# Side-chain requirements for a minibinder against a bacterial DUF4276 family protein

The site considered here, on a bacterial DUF4276 family protein, poses a problem of mixed chemistry. Phenylalanines and methionines lie close to basic side chains and an exposed stretch of loop backbone, so a binder must cover nonpolar surface without stranding the polar groups from which it displaces water.

The target sequence, possibly one domain of the protein, is: MTDVYCFAFVEDTPSAAVADKLVAARNARLEHRLVFQKGFPAVMRGFGAIKSKCRTFLSMAKAGSHTFVLTDLDKAQCPCSLIRDWFAIPREIPVDLPPQCIFRVAVREVESWVLADHEAWAAYIKIPGDNFSKTPDQLDDPKQHLLTVIRRKGKKKIHQEMLPKGAAHIGPLYNEVLCEFINTSWQPERAAENSPSLDRALKALMKI

The starting design, a 67-residue minibinder with three helices, is: QKYRKLNYEERGKHFQRILELLARLVSGKGSEGDLREAKELVAQIFQDLSEARVDAKVRYFKAVVAQ

In silico complex, binder last:
């Protein structure tokens, strides 16, 4: 009966859209809801922006506020190693974050979870699905895989606007296209059938 | 009350700015202008809050930053 309200911090706008959909999928299966505070998720843009605020998130959790953080694993060996680095936890001390601190790590990048909804993605982006990996969790760089396929097979103007120009890492409409797909078509439970990391993330949210 | 809905990026920028302003106030380096700006940003993020509820949110985040 009692809803749980929480703050939410993510690295980019596709991650914000994913966070919303993961919570919605969880809530469809449970009687009590996890609800993002009005005005969240919030994108913390910039290298290390979320990391620089991790002590603040911990303080909020210790004060009784739930905080949801979705971040990439990046170069870390595992989520535990990432957490030890961010919170400066010595090897002798167990990793024991407050339960209000909902810390979720995507495998490398959230694009792996997007690509895992194979047929919906292919239909949306108008590129045959055989061009995309069927095991996106195994990709070292899912974003680069996605951009490579778009560059090779994309024939529409929108495809060209997803591609980076100059020194940029993504095109000017890349995030907008991903967000529209996530908001209108992407289904996390379907994607979880093809992404063990997403399946684990959904199961972890169910325990809250 | 009359604030437009913020997109995900604007929310993040406002939140980071709020923490920065409140850190200055906690350290004794802040001004009345910093407090006024922090209240305005809280009102823009959370919307539809009374002035008393804005003040309560500012006190909450100030305490969080002070830890």
């Amino acid at each position: 009966m009692t809803d749980v309200y929480c703050f939410a911090f993510v690295e980019d706008t596709p991650s914000a859209a994913v966070a919303d959909k993961l919570v919605a999928a969880r809530n469809a299966r449970l009687e009590h809801r996890l609800v993002f505070q009005k005005g969240f998720p919030a994108v913390m843009r910039g290298f290390g922006a979320i990391k620089s605020k991790c002590r603040t998130f911990l303080s909020m959790a210790k004060a009784g506020s739930h905080t949801f953080v979705l971040t990439d694993l990046d170069k870390a060996q595992c989520p535990c190693s990432l957490i030890r680095d961010w919170f400066a936890i010595p090897r002798e001390i167990p990793v024991d974050l407050p339960p209000q601190c909902i810390f979720r790590v995507a495998v490398r990048e959230v694009e792996s979870w997007v690509l895992a909804d194979h047929e919906a993605w292919a239909a949306y982006i108008k590129i045959p699905g055989d061009n995309f990996s069927k095991t996106p969790d195994q990709l070292d760089d899912p974003k680069q895989h996605l951009l490579t396929v778009i560059r090779r097979k994309g024939k529409k103007k929108i495809h060209q606007e997803m591609l980076p120009k100059g020194a940029a890492h993504i095109g000017p409409l890349y995030n907008e296209v991903l967000c529209e797909f996530i908001n209108t078509s992407w289904q996390p439970e379907r994607a979880a059938e093809n992404s063990p990391s997403l399946d684990r993330a959904l199961k972890a949210l169910m325990k809250i | 009350q009359k604030y437009r809905k913020l997109n995900y990026e604007e929310r993040g920028k406002h939140f980071q700015r709020i923490l920065e302003l409140l850190a200055r106030l906690v350290s004794g380096k802040g001004s009345e202008g910093d407090l006024r700006e922090a209240k305005e940003l809280v009102a823009q993020i959370f919307q539809d809050l009374s002035e008393a509820r804005v003040d309560a949110k500012v006190r909450y985040f100030k305490a969080v930053v002070a830890q």

All structures and binding outcomes here are computational predictions, and none comes from an assay. The designs form a ranked series of variants, each made from the running best and compared with it. Mutations always refer to the binder, and target residues are identified as such.

## 1. K13D

The first design carries K13D, and its predicted affinity improves greatly. In helix 1, K13 only grazes target V43, whereas D13 forms a salt bridge with target R45. Binder Y60 also gains contact with target F7. Reversing the charge probably replaces repulsion near the arginine with attraction. This design becomes the running best.

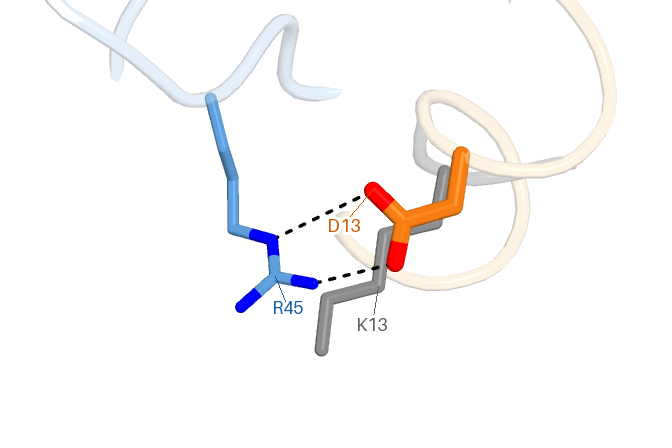
K13D is shown beside target R45, with the old side chain in gray, the new one in orange and the target in blue. In every panel, a dashed line is a polar contact in that particular model; the discussion ignores those that don't recur across predictions.

## 2. F15L/F61Y

With F15L/F61Y, the binder is predicted to grip the target far worse. In the running best, F15 rests against target F9 and M44, and F61 in helix 3 meets target F7. The variant cannot be placed reliably on the target. Leucine may fill too little space, or the tyrosine hydroxyl may suit its nonpolar surroundings poorly, but the two effects cannot be separated.

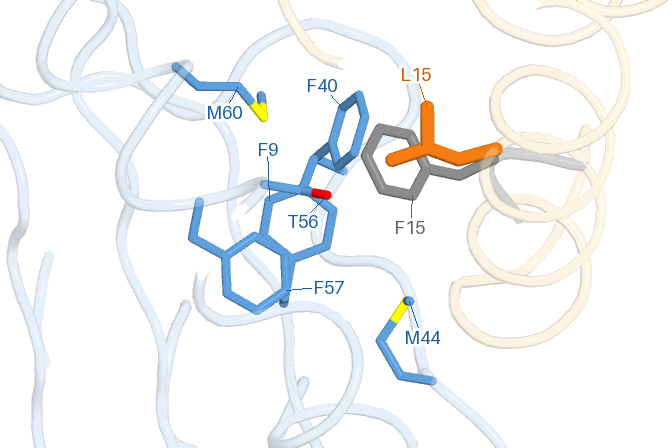
F15L is laid onto the earlier pose among target residues including F9, F40 and M44.

## 3. Q47M/F61I

Binding is evaluated for Q47M/F61I, which neither helps nor hurts in the prediction. Loop residue M47 lies against target K38, as the glutamine does. I61 gives up the contact with target F7, and binder F15 loses target M44. An aromatic ring at position 61 thus appears dispensable, at least alongside M47. Neither mutation is carried forward.

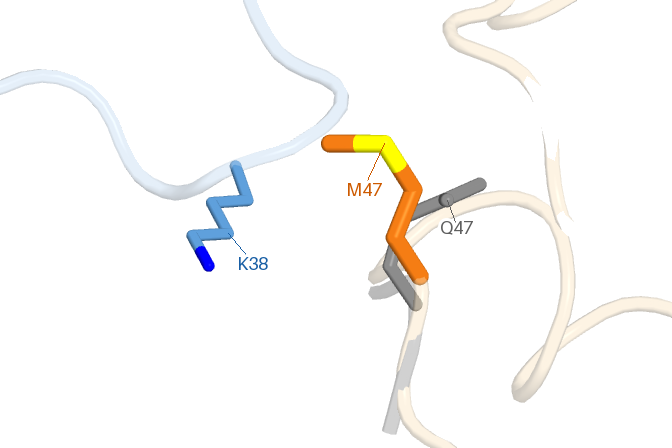
Q47M is shown next to target K38.

## 4. Q16W/F46W

The binder is altered by Q16W/F46W, and its modelled grip is greatly loosened. Beforehand, Q16 touches target M44, while F46 in helix 2 sits against target F7 and F40. Afterwards, no dependable binding arrangement emerges. One or both tryptophans may be too bulky for the space available.

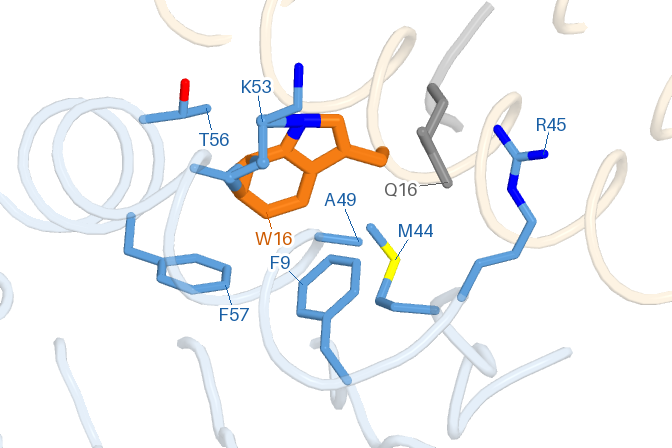
Q16W is shown with nearby target residues, including M44, R45 and K53.

## 5. R11Q

The next design carries R11Q, and predicted affinity worsens sharply. R11 lies along target G39 and A42 and donates a hydrogen bond to the backbone of target P41. With glutamine, the binder's position becomes uncertain. Although glutamine can donate hydrogen bonds, it is shorter and uncharged, and probably cannot engage this loop in the same way.

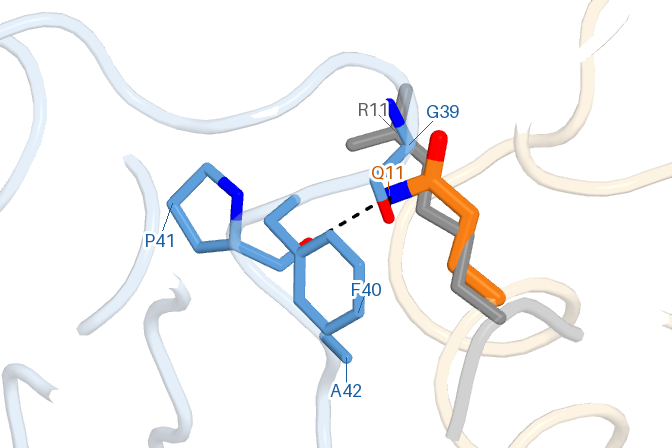
R11Q is shown against target G39, F40, P41 and A42.

## 6. E9G/R11M

With E9G/R11M, the binder is expected to hold the target far less well. E9 normally contacts target V43 and R45, and R11 bonds to the target loop, but the variant yields no trustworthy complex. Methionine cannot replace arginine's hydrogen bond, while glycine removes a contacting side chain and may weaken helix 1. Either mutation could contribute.

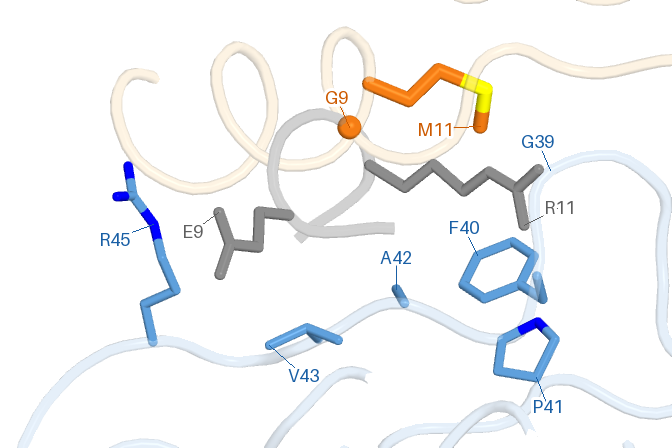
E9G/R11M is laid onto the earlier pose beside target G39 through V43 and R45.

## 7. R11K

Binding is evaluated for R11K, which is predicted to hurt it severely. Lysine keeps the positive charge of the arginine that bonds to target P41, yet the binder has no well-defined placement. Taken with R11Q, this suggests that the target loop needs the reach and flat, multiple-donor geometry of a guanidinium group.

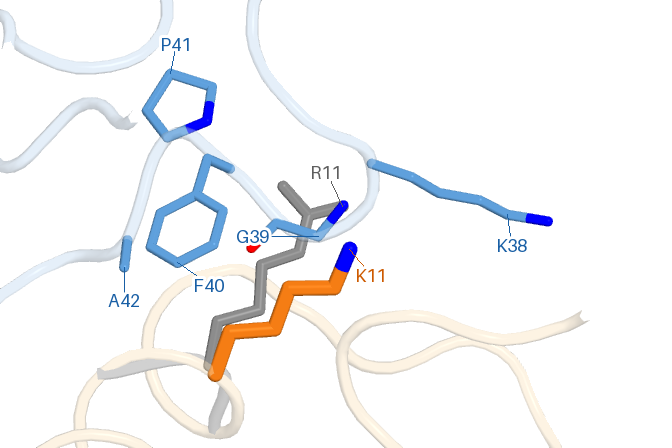
R11K is laid onto the earlier pose alongside target K38 through A42.

## 8. G12L/Q47D

The binder is altered by G12L/Q47D, which greatly loosens its computed grip. G12 lightly brushes target A42, V43 and M44, and Q47 contacts target K38. The variant's own contacts cannot be assigned with confidence. Leucine may crowd the place where glycine lets helix 1 approach the target, although a cost from D47 cannot be excluded. The running best still carries only K13D.

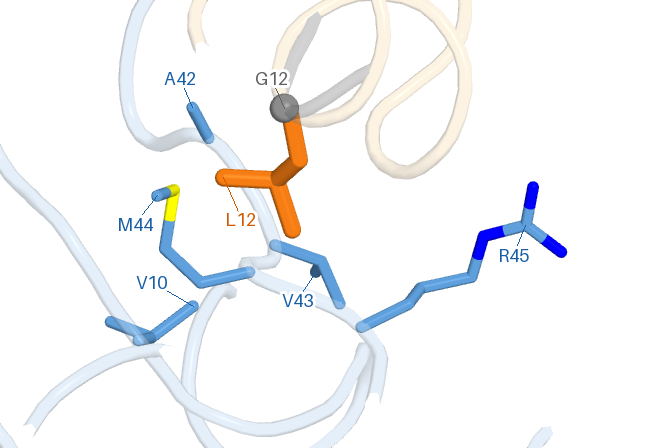
G12L is laid onto the earlier pose near target residues including A42, V43 and M44.

## 9. N7S/Q16D

This design introduces N7S/Q16D, and predicted affinity improves. Position 16 exchanges contact with target M44 for a salt bridge with target K53, while position 7 has no persistent target contact in either form. Elsewhere, binder Q67 gains a hydrogen bond to the backbone of target S59, and binder F15 loses target M44. The new charge pair is a plausible cause, though it is not tested alone. Both mutations enter the running best.

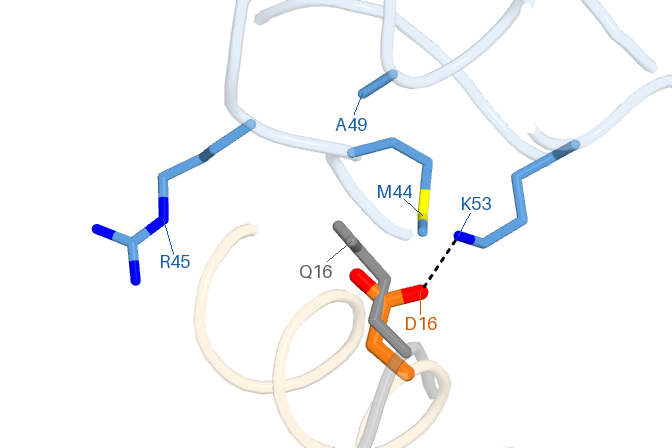
Q16D is shown with target M44, R45, A49 and K53.

## 10. I45L/R53Q

With I45L/R53Q, the binder is predicted to grip the target better. I45 in helix 2 touches target G39, whereas L45 also reaches target F40, and binder R11 gains a hydrogen bond to that residue's backbone. Binder position 53 makes no lasting target contact before or after. Leucine's branching may fit the loop better, but an indirect effect of R53Q remains possible. Both are carried forward.

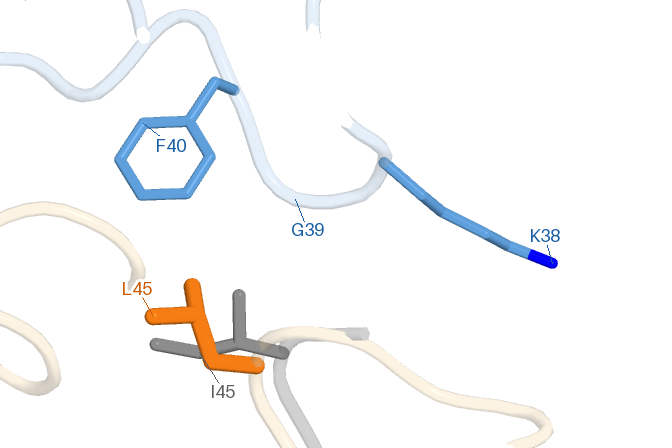
I45L is shown beside target K38, G39 and F40.

## 11. F61N/V64L

Binding is evaluated for F61N/V64L, which hurts it greatly in the prediction. In the running best, F61 and V64 cover target F7 and M60, respectively, but the variant has no reliable docked structure. Since isoleucine is tolerated at position 61 in design 3, ring loss alone seems an insufficient explanation. Asparagine's polarity or leucine's extra bulk may be responsible.

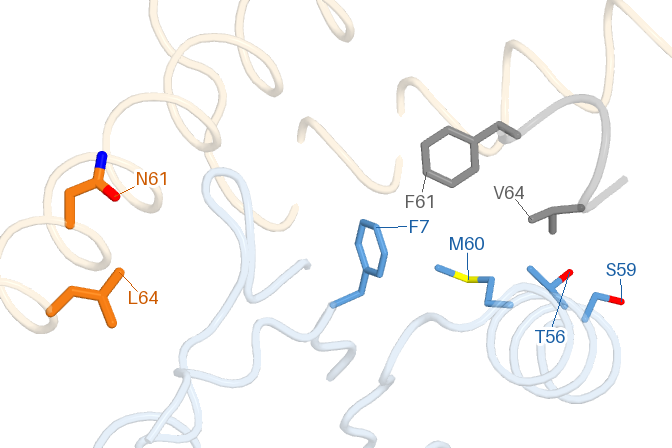
F61N/V64L is laid onto the earlier pose with target F7, T56, S59 and M60.

## 12. E9W/D13E

The binder is altered by E9W/D13E, and its predicted grip is loosened. W9 retains the contacts with target V43 and R45 and adds target T13, while E13 preserves the salt bridge to target R45. The contacts therefore do not explain the decline. Removing a negative charge near the arginine, or lengthening its acidic partner, might carry a cost.

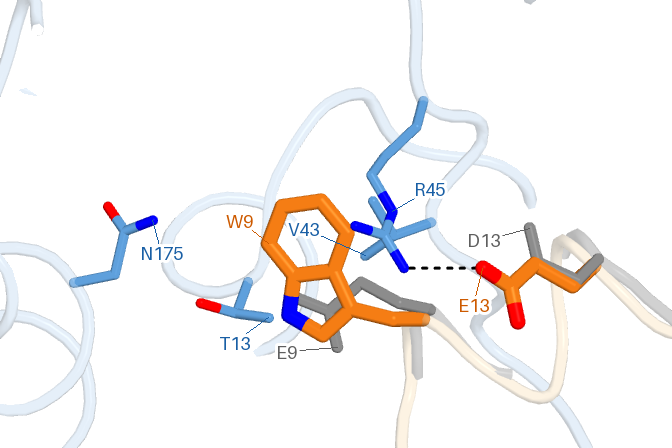
E9W/D13E is shown with target T13, V43, R45 and N175.

## 13. F15L/L45E

The design bearing F15L/L45E has much lower predicted affinity. By this stage F15 nestles against target F9, F40 and K53, and L45 covers target G39 and F40. No convincing complex is obtained for the variant. Both designs containing F15L fare badly, but neither isolates it, and placing glutamate against a nonpolar surface could be costly in itself.

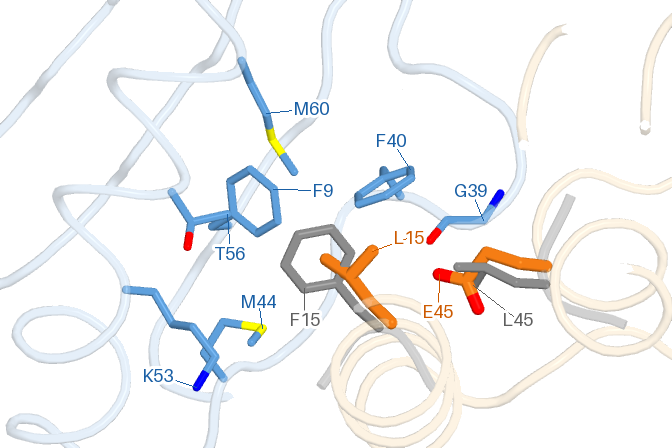
F15L/L45E is shown among target residues including F9, G39, F40 and K53.

## 14. F46L

With F46L, the binder is modelled as gripping the target far worse. F46 fits against target F7 and F40, whereas L46 merely skims target K38 and F40. The losses extend further: binder R11 and Q67 lose their hydrogen bonds to the backbones of target F40 and S59, respectively, and binder Y60 loses target A63. The larger aromatic ring probably helps seat the whole interface.

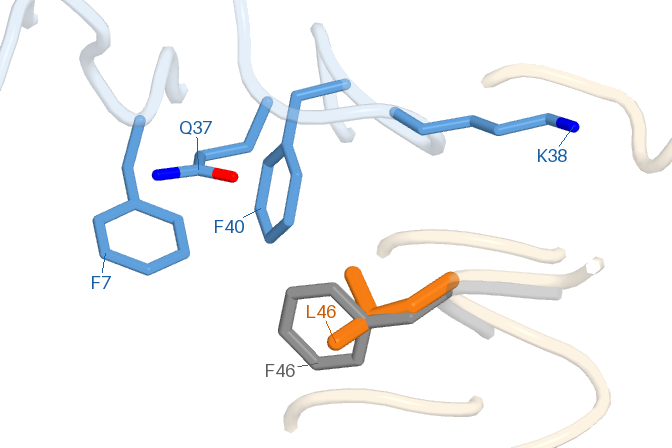
F46L is shown with target F7, Q37, K38 and F40.

## 15. D48P

Binding is evaluated for D48P, which leaves it about the same in the prediction. The loop aspartate forms a salt bridge with target K38, and proline simply rests against that lysine. The bridge may contribute little, or proline's packing and rigidity may offset its loss. The running best keeps D48.

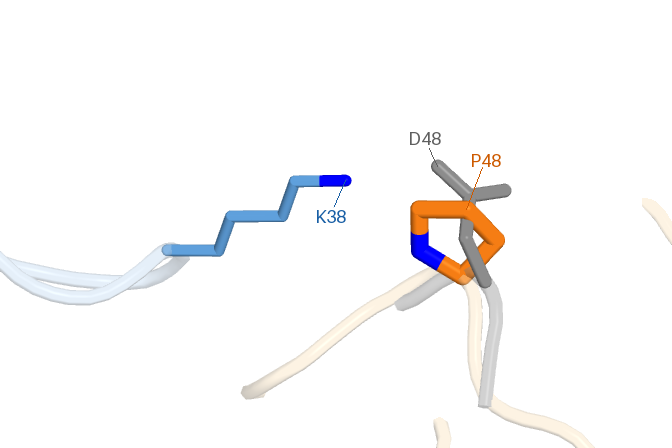
D48P is shown beside target K38.

## 16. F15E/D16S

The binder is altered by F15E/D16S, and its expected grip is greatly loosened. The mutations remove both the ring that meets target F9, F40 and K53 and the carboxylate paired with target K53, leaving the binding geometry unresolved. Burying a charge among aromatic residues is probably unfavorable, and the missing salt bridge may add to the penalty.

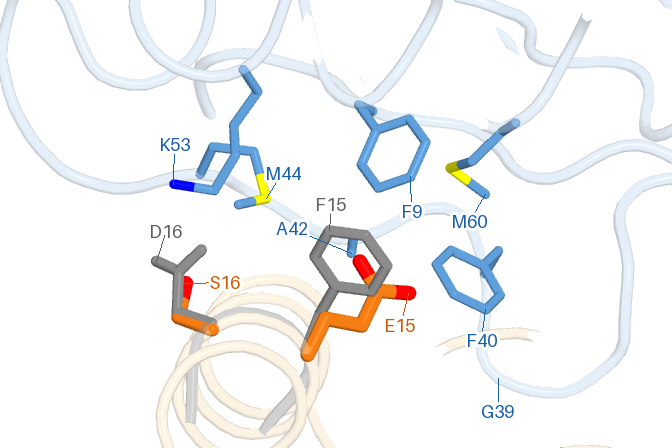
F15E/D16S is laid onto the earlier pose among target residues including F9, F40 and K53.

## What the target asks of a binder

The overall best is design 10, which carries N7S/K13D/Q16D/I45L/R53Q. It is predicted to bind far better than the start, and its interface is modelled with confidence.

Its sequence is: QKYRKLSYEERGDHFDRILELLARLVSGKGSEGDLREAKELVAQLFQDLSEAQVDAKVRYFKAVVAQ

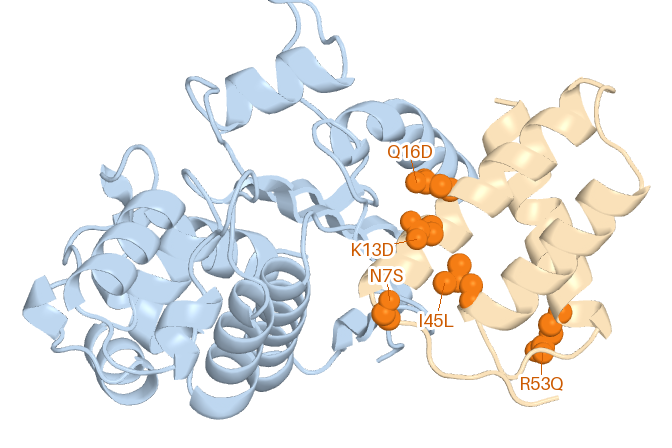
The final complex is shown with the target in pale blue, the binder in pale orange and the side chains that differ from the start as orange spheres.

The predictions favor a nonpolar core flanked by acidic residues. Single mutations give the clearest support to arginine at binder position 11 against the backbone of target F40 and P41, phenylalanine at 46 against target F7 and F40, and aspartate at 13 opposite target R45. Paired mutations suggest, less firmly, glycine at 12, phenylalanine at 15, aspartate at 16 opposite target K53, and leucine at 45. Binder Y8, whose backbone bonds to that of target V43, and Y60, which bonds to target S65, also line the interface but are never varied.

Binder positions 47, 48 and 61 accept some substitutions with little predicted change. Elsewhere, the predictions argue against adding bulk or charge to the closely fitted core, and against assuming that a conservative exchange is safe, since lysine at 11 and leucine at 46 each carry a large computed penalty.